The target was a histidine kinase from Bacillaceae, possibly a single domain of it.

Target sequence: MEQRLEELREQLAPLCRSKAEEMALWGYDQVDPDLIWKVAAEDVRKKRTLKIHQVANAILSMKPNRLMDYLMKEMYRKK

Starting nanobody, numbered sequentially along the chain: QVQLVESGGGLVQAGASLRLSCAASGSISSNSIFAMGWYRQAPGKQRELVAAIFSIGGITNYADSVKGRFTISRDRAKNMVYLQMNSLKPEDTAVYYCNFYYIRGGDLESSWGQGTQVTVSS

Here is the predicted structure of the unmutated complex.
């Protein structure tokens, strides 16, 4: 799973950059493409078999409120 | 390595105001910071999130106990975050810590400062 995710990360990096640019219209700071990847990878880790289209769809469908939910969760975990 | 320095604490009477500041030193890009927060810890209690500001939309979140009294803000160019605390109560007495959340080398990281003491007397 993790080795497959690393391979897909390289292939999907341009998509993460494109998504980050799309997100820039929504925020004060530009969203780091590495954050896009980290959230998308978390969303697909539950699957038994990973296909590139599954990860690409997670990136393409990602909305700012999903990033907010992820970040809020992380901030409460840092107690 | 990122180091955070809190300042602006002190001893004040109930009803007073204080402004806390937090500065980041070290190598960190402002574009890699996705959230910053203020936490507080009173003696014998767990550290709690007081206020957060997110890179996405500049969205803020506050603990219920401080809503309407505290305001978080940031200076992105200087990697600074502030907490304006108005109408202070004895219950606000605590050590206040800032925290920055950022991406470094593909990993999600955070750093804590030493804290600044706020004491509110009745």
């Amino acid at each position: 799973m993790e080795q497959r995710l690393e391979e897909l990360r390289e292939q999907l990096a341009p998509l993460c950059r494109s998504k980050a640019e799309e997100m820039a219209l929504w925020g004060y700071d530009q969203v780091d493409p590495d954050l896009i990847w980290k959230v998308a990878a978390e969303d697909v880790r539950k699957k038994r078999t990973l296909k590139i289209h599954q990860v690409a769809n997670a990136i393409l469908s990602m909305k700012p409120n999903r990033l907010m939910d992820y970040l809020m969760k992380e901030m409460y975990r840092k107690k | 390595q990122v180091q955070l320095v809190e300042s602006g604490g002190g001893l004040v009477q109930a009803g007073a105001s204080l402004r806390l500041s937090c500065a980041a030193s070290g190598s960190i890009s402002s574009n890699s910071i996705f959230a910053m927060g203020w936490y507080r810890q009173a003696p014998g209690k767990q550290r709690e999130l007081v206020a957060a500001i997110f890179s996405i939309g500049g969205i803020t979140n506050y603990a219920d106990s401080v809503k309407g009294r505290f305001t978080i803000s940031r200076d992105r160019a200087k990697n600074m975050v502030y907490l304006q605390m108005n109408s202070l109560k004895p219950e606000d007495t605590a050590v206040y810590y800032c925290n920055f959340y950022y991406i470094r080398g593909g990993d999600l990281e955070s750093s804590w400062g030493q804290g600044t003491q706020v004491t509110v007397s009745s």

Binding was never measured; every structure and effect described here came from a computational prediction.

The first mutant, I103M in the nanobody's CDR3, was flagged for a predicted gain in affinity. The starting design had no reliable placement on the target, whereas the new methionine lay against the target's D32, D34 and L35. Its long, unbranched side chain may have followed this surface more easily than isoleucine could. The mutant became the incumbent, the design to beat.

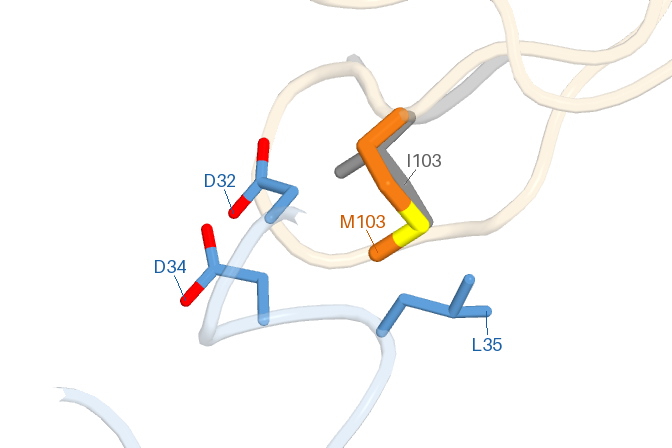
I103M beside the target's D32, D34 and L35, with the old side chain gray, the new one orange and target residues blue. Here and below, any dashes link polar atoms that lie close in one sampled model; the text counts only contacts that most of the models share.

Carrying F34L in CDR1 together with the reversion M103I, the binder was expected to attach about as firmly as the incumbent. Leucine kept the phenylalanine's contacts with the target's L35 and L71 but lost D32, while isoleucine only grazed D32 and D34. Since this mutant differed from the start by F34L alone, the leucine apparently made up for the missing methionine. The incumbent stayed.

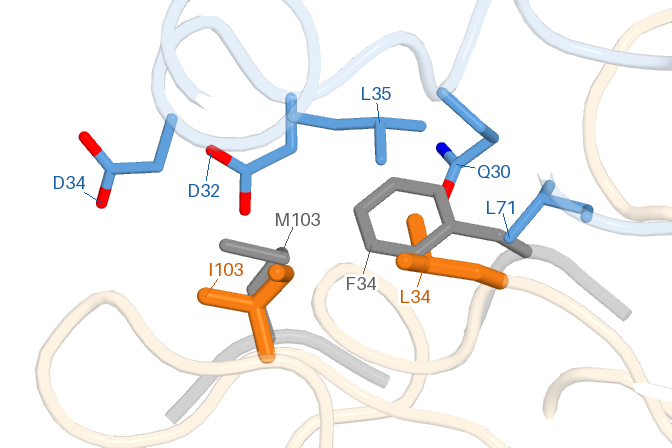
F34L and M103I with the target's Q30, D32, D34, L35 and L71.

I56Y in CDR2, combined with L108V in CDR3, seemed to enhance predicted affinity. Tyrosine retained the isoleucine's contacts with the target's Y28, V31 and M68 and reached L71 as well. Valine largely withdrew from the target's K38, L71 and E74, and the binder's D107 gained a salt bridge to K38. Fuller coverage of a hydrophobic patch and the new ion pair could each have helped. Both substitutions were carried forward.

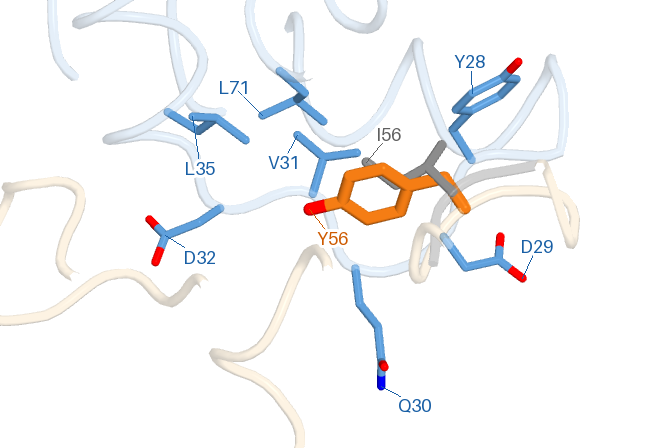
I56Y with the target's Y28, V31, L35 and L71.

In the mutant bearing Y56N and N61K, both in CDR2, modelled binding was greatly diminished, and no dependable pose remained. Asparagine was probably too small and polar to replace the ring among the target's Y28, V31, M68 and L71. Lysine, meanwhile, displaced an asparagine that had touched the target's M72 and hydrogen-bonded to Y76. Either loss might have been decisive, and neither substitution was kept.

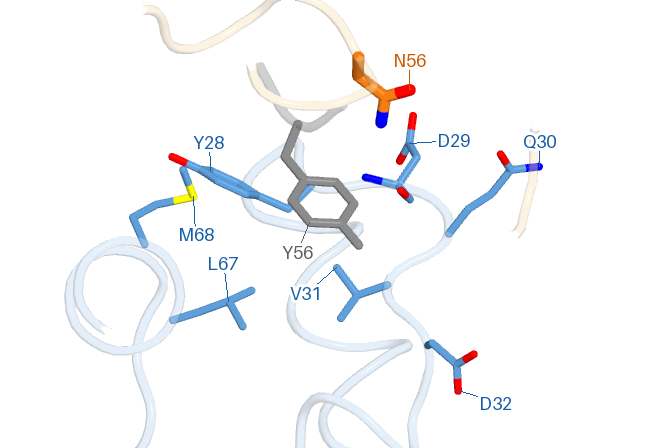
Y56N laid onto the earlier design's pose, near the target's Y28, V31, L67 and M68.

When the binder was modified through G57S and D107L, its computed affinity fell steeply and its placement became uncertain. Leucine could not reproduce the aspartate's salt bridge with the target's K38. The glycine had only brushed the target's G27, though serine may have restricted the CDR2 backbone. The lost charge was the more evident explanation, but it was not tested alone. The incumbent stood.

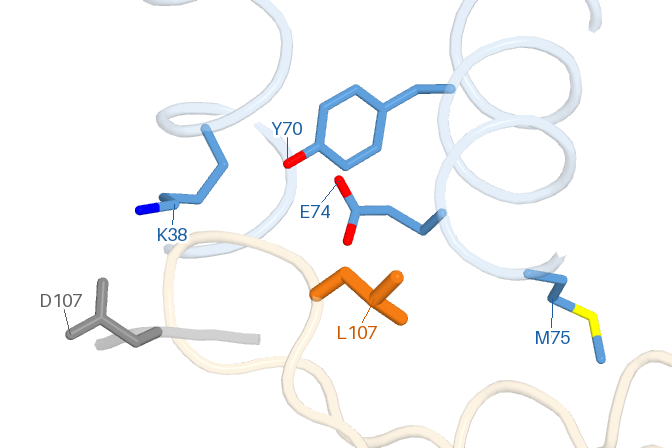
D107L laid onto the earlier design's pose, with the target's K38, Y70, E74 and M75.

The predicted affinity of the mutant with Y56H and Y101F sank below the incumbent's. Histidine, smaller and more polar than tyrosine, held the target's Y28 but let go of V31, M68 and L71. In CDR3, phenylalanine lacked the hydroxyl to bond with the backbone of the target's E74, and rested on M75 and K78. The binder's S110 and W112 gained contacts with K78, while its G106 lost a backbone hydrogen bond to R9. The gains apparently fell short of the losses, and the pair was dropped.

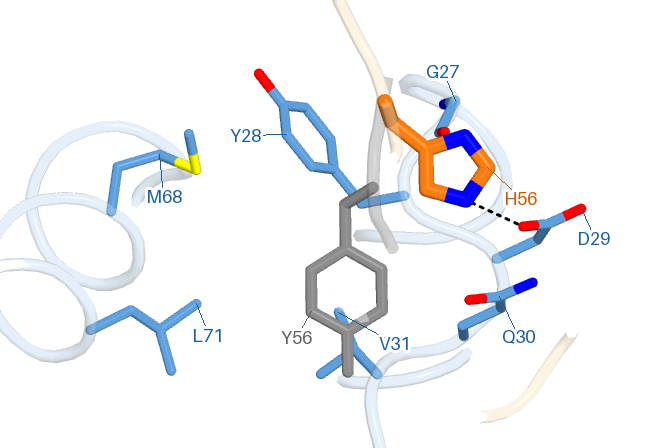
Y56H with the target's Y28, V31, M68 and L71.

F54V with Y101A was flagged for a large predicted loss of affinity, and yielded no trustworthy pose. F54, in CDR2, had covered the target's M68, L71, M72 and M75, while the binder's Y101 had leaned on E74 and M75. Shrinking both rings at once probably left much of this hydrophobic helical face unfilled. The mutant was discarded.

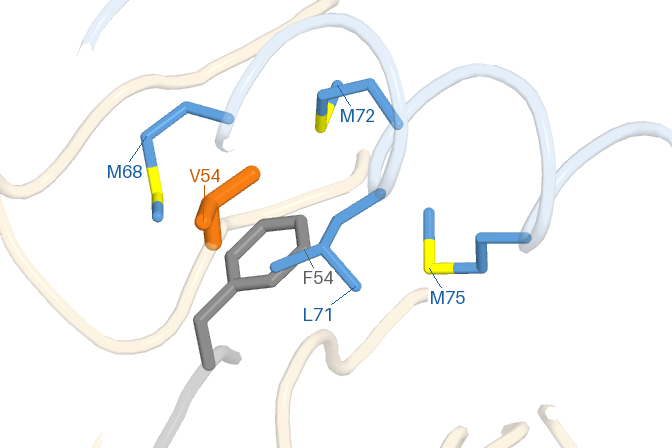
F54V facing the target's M68, L71, M72 and M75.

Carrying F54Y and Y101F, the binder was expected to attach far less firmly, again without a settled pose. Both rings survived, but position 101 lost its hydrogen bond to the target's E74 backbone, and position 54 acquired a hydroxyl where it had faced methionines and leucine. Y101F had retained a pose alongside Y56H, which cast some suspicion on F54Y, since burying an unpaired hydroxyl is costly. The incumbent remained.

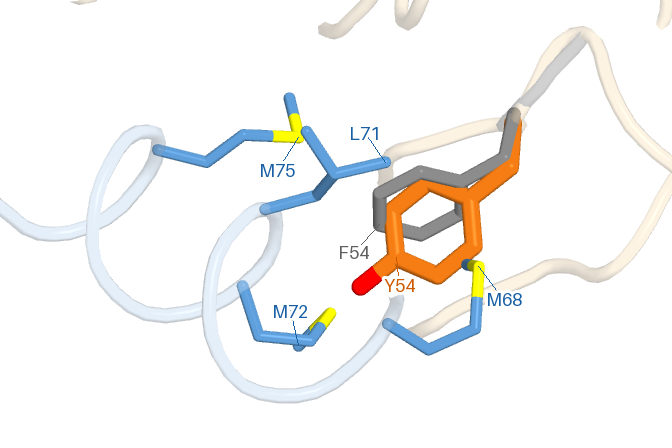
F54Y laid onto the earlier design's pose, among the target's M68, L71, M72 and M75.

Y56I with G57L seemed to diminish predicted affinity severely, and the binder could no longer be placed with confidence. Isoleucine had been tolerated at 56 before, although without the tyrosine's reach to the target's L71. Leucine added bulk where glycine had skimmed the target's G27, and may have crowded that loop or altered the turn of CDR2. Neither was retained.

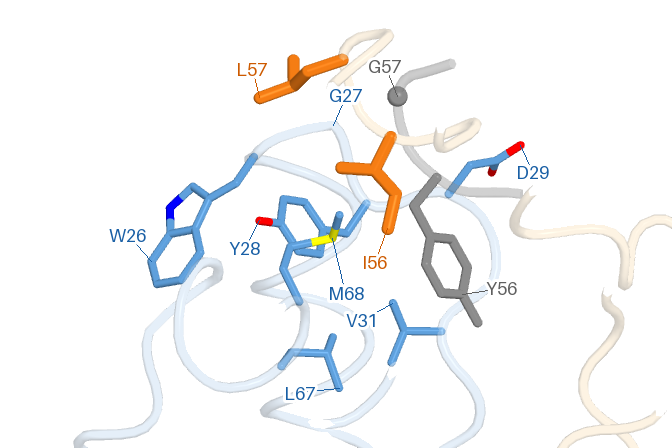
Y56I and G57L near the target's W26, G27, Y28, V31 and M68.

In the mutant combining Y101V and D107E, modelled binding was enhanced. Valine gave up the target's E74 but still touched M75, so the tyrosine's hydrogen bond was evidently dispensable in this setting. Glutamate preserved the salt bridge to the target's K38 with a longer arm. Elsewhere, the binder's F34 regained D32 and L35 and its N99 bonded to K79, while some contacts with M72 and M75 lapsed. The interface appeared to have resettled, with neither substitution clearly responsible. This mutant became the incumbent.

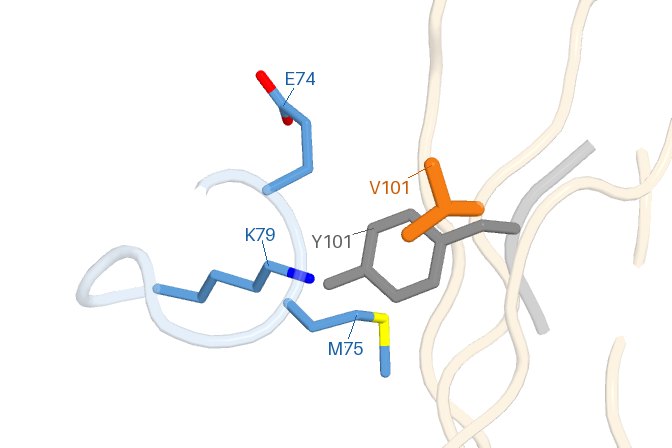
Y101V with the target's E74, M75 and K79.

With S110D as the only modification, computed affinity rose. The CDR3 serine had scarcely reached the target's K79, whereas aspartate lay against K78 and formed a salt bridge with it. The binder's Y39 and N99 also closed on K78, although N99 and W112 lost their contacts with K79. Supplying a countercharge for the target's lysine-rich end was the likely benefit, and D110 was carried forward.

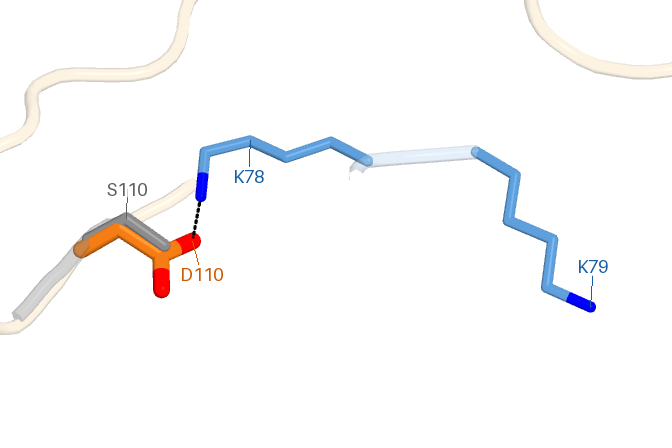
S110D beside the target's K78 and K79.

The predicted affinity of the mutant with F34I and V101L climbed above the incumbent's. Isoleucine kept the target's L35 and L71 and released D32, which the binder's M103 took up. Leucine reached M75, with which valine had by then almost lost touch. The binder's E107 also added a salt bridge to the target's R9. Aliphatic side chains of this size seemed to suit both sites, though their contributions could not be separated. Both were adopted.

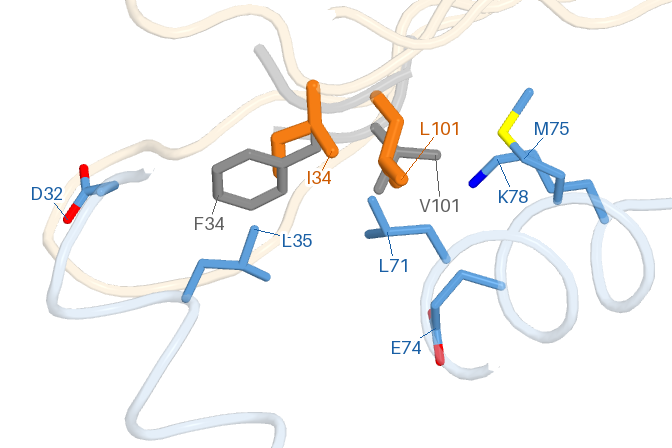
F34I and V101L with the target's D32, L35, L71 and M75.

F54W with G106L was flagged for a large predicted loss of affinity. Tryptophan met the same target residues as phenylalanine, namely M68, L71, M72 and M75. Leucine lay against the target's R9 and D34, in place of the glycine's backbone hydrogen bond to R9. The binder's I34, A35 and Y39 lost their respective contacts with L35, M75 and K78, while new ones formed with Y28 and K79. The extra bulk may have nudged the binder out of register, but the contacts did not fully explain so large a drop. The pair was rejected.

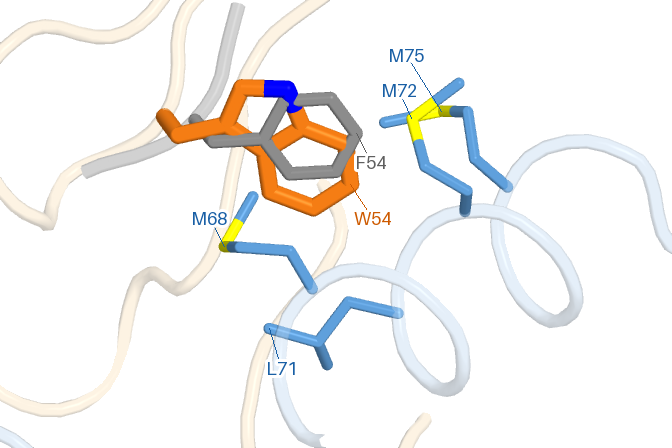
F54W against the target's M68, L71, M72 and M75.

Carrying N31T in CDR1, the binder was expected to attach with about equal firmness. Asparagine and threonine alike made only glancing contact with the target's Q30, so exchanging one small polar residue for another at the rim presumably mattered little. The incumbent was kept.

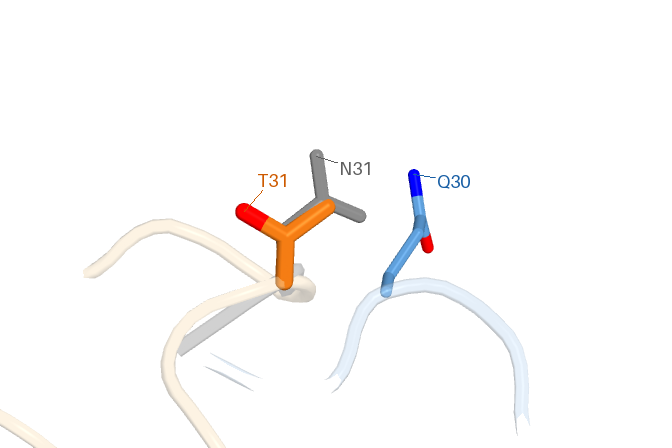
N31T near the target's Q30.

Y56I with E107D seemed to diminish predicted affinity sharply, although both residues had served in earlier incumbents. Isoleucine touched the target's Y28, V31, L67 and M68, but missed L35 and L71, which the tyrosine now reached. Aspartate held the target's K38 but not R9. At both positions the shorter side chain apparently failed to span its site, and the reversions were discarded.

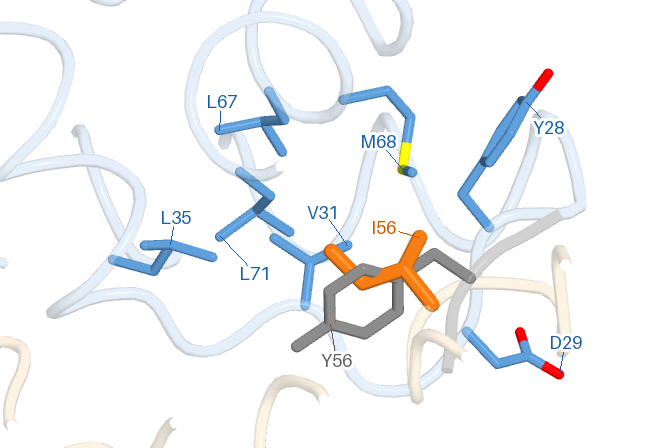
Y56I with the target's Y28, V31, L35, L67, M68 and L71.

In the mutant with G57R and G106P, modelled binding was roughly preserved. Arginine lay along the target's G27 and Y28 and hydrogen-bonded to the backbone of W26, showing that position 57 could accept a large residue. Proline lost the glycine's hydrogen bond to the target's R9, and the binder's E107 lost its salt bridge there too. A gain in CDR2 may have offset a loss in CDR3. The incumbent was unchanged.

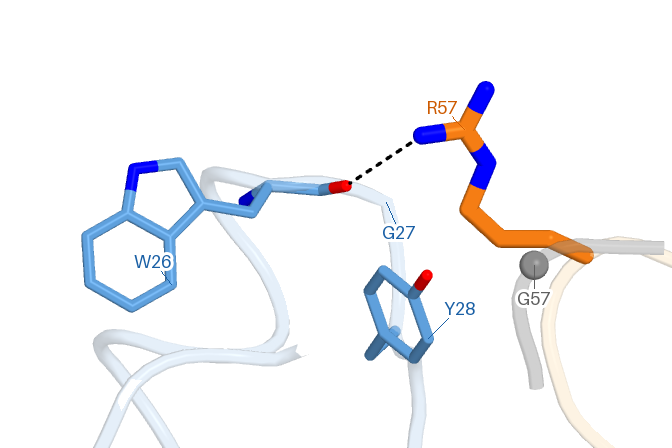
G57R alongside the target's W26, G27 and Y28.

When the binder was modified through G106P and V108R, its computed affinity fell. Where valine had made only faint contacts, arginine lay against the target's K38, hydrogen-bonded to Y70 and formed a salt bridge with E74. Yet both links to the target's R9, from binder positions 106 and 107, were again missing. The new bonds may not have repaid that loss, or the cost of placing a positive charge beside K38. Neither substitution was kept.

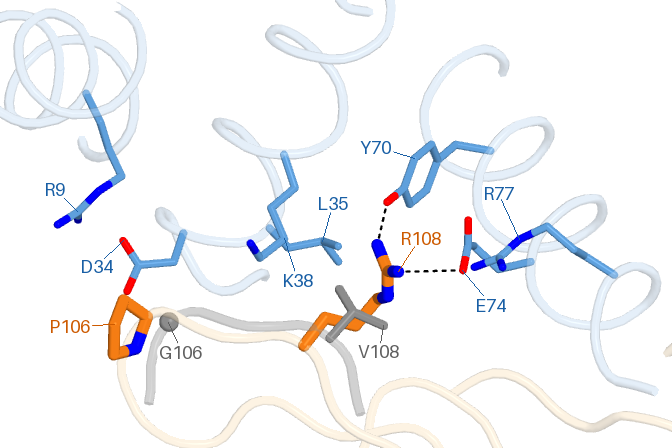
V108R and G106P with the target's R9, D34, K38, Y70 and E74.

The predicted affinity of the Y56G mutant sank far below the incumbent's. Tyrosine had spanned the target's Y28, V31, L35, L67 and L71, whereas glycine barely reached Y28. The binder's A35 and F54 also parted from M75, and its G106 lost the bond to R9. Made alone, this substitution gave the clearest evidence that the ring at 56 supported the wider interface, and the tyrosine was retained.

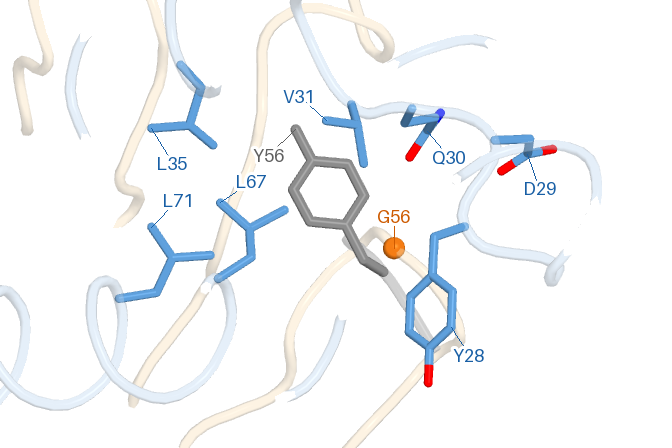
Y56G with the target's Y28, V31, L35, L67 and L71.

The best design overall was therefore the incumbent established by F34I and V101L. It differed from the start by F34I, I56Y, Y101L, I103M, D107E, L108V and S110D, and was predicted to bind far better, with a confidently modelled interface.

Final sequence: QVQLVESGGGLVQAGASLRLSCAASGSISSNSIIAMGWYRQAPGKQRELVAAIFSYGGITNYADSVKGRFTISRDRAKNMVYLQMNSLKPEDTAVYYCNFLYMRGGEVEDSWGQGTQVTVSS

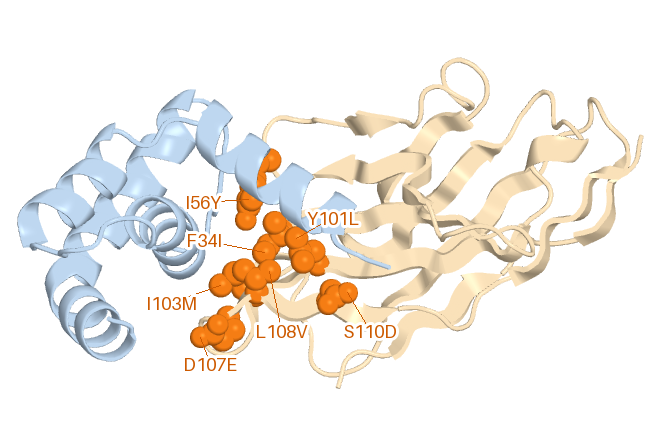
The whole final complex, with the target pale blue, the binder pale orange and side chains that differ from the start as orange spheres.

For this target, the predictions favored a closely fitted hydrophobic center flanked by acidic side chains. In the binder's CDR2, they favored phenylalanine at 54, over the target's M68, L71, M72 and M75, and tyrosine at 56, stretching from Y28 and V31 to L71. Around these rings they favored flexible or medium-sized nonpolar residues: the binder's I34 against L35 and L71, L101 against M75, and M103 along D32, D34 and L35. At the edges, the binder's E107 was long enough to pair with both R9 and K38, G106 bonded to R9 through its backbone, and D110 paired with K78. The binder's N61 and framework Y39 added hydrogen bonds to the target's Y76 and the backbone of M75.

The predictions disfavored smaller side chains at 56, and every mutant that replaced F54, removed the charge at 107 or shortened E107, although those latter changes always came with a second substitution. They also suggested caution over giving up the links to the target's R9, since added contacts elsewhere at best balanced that loss.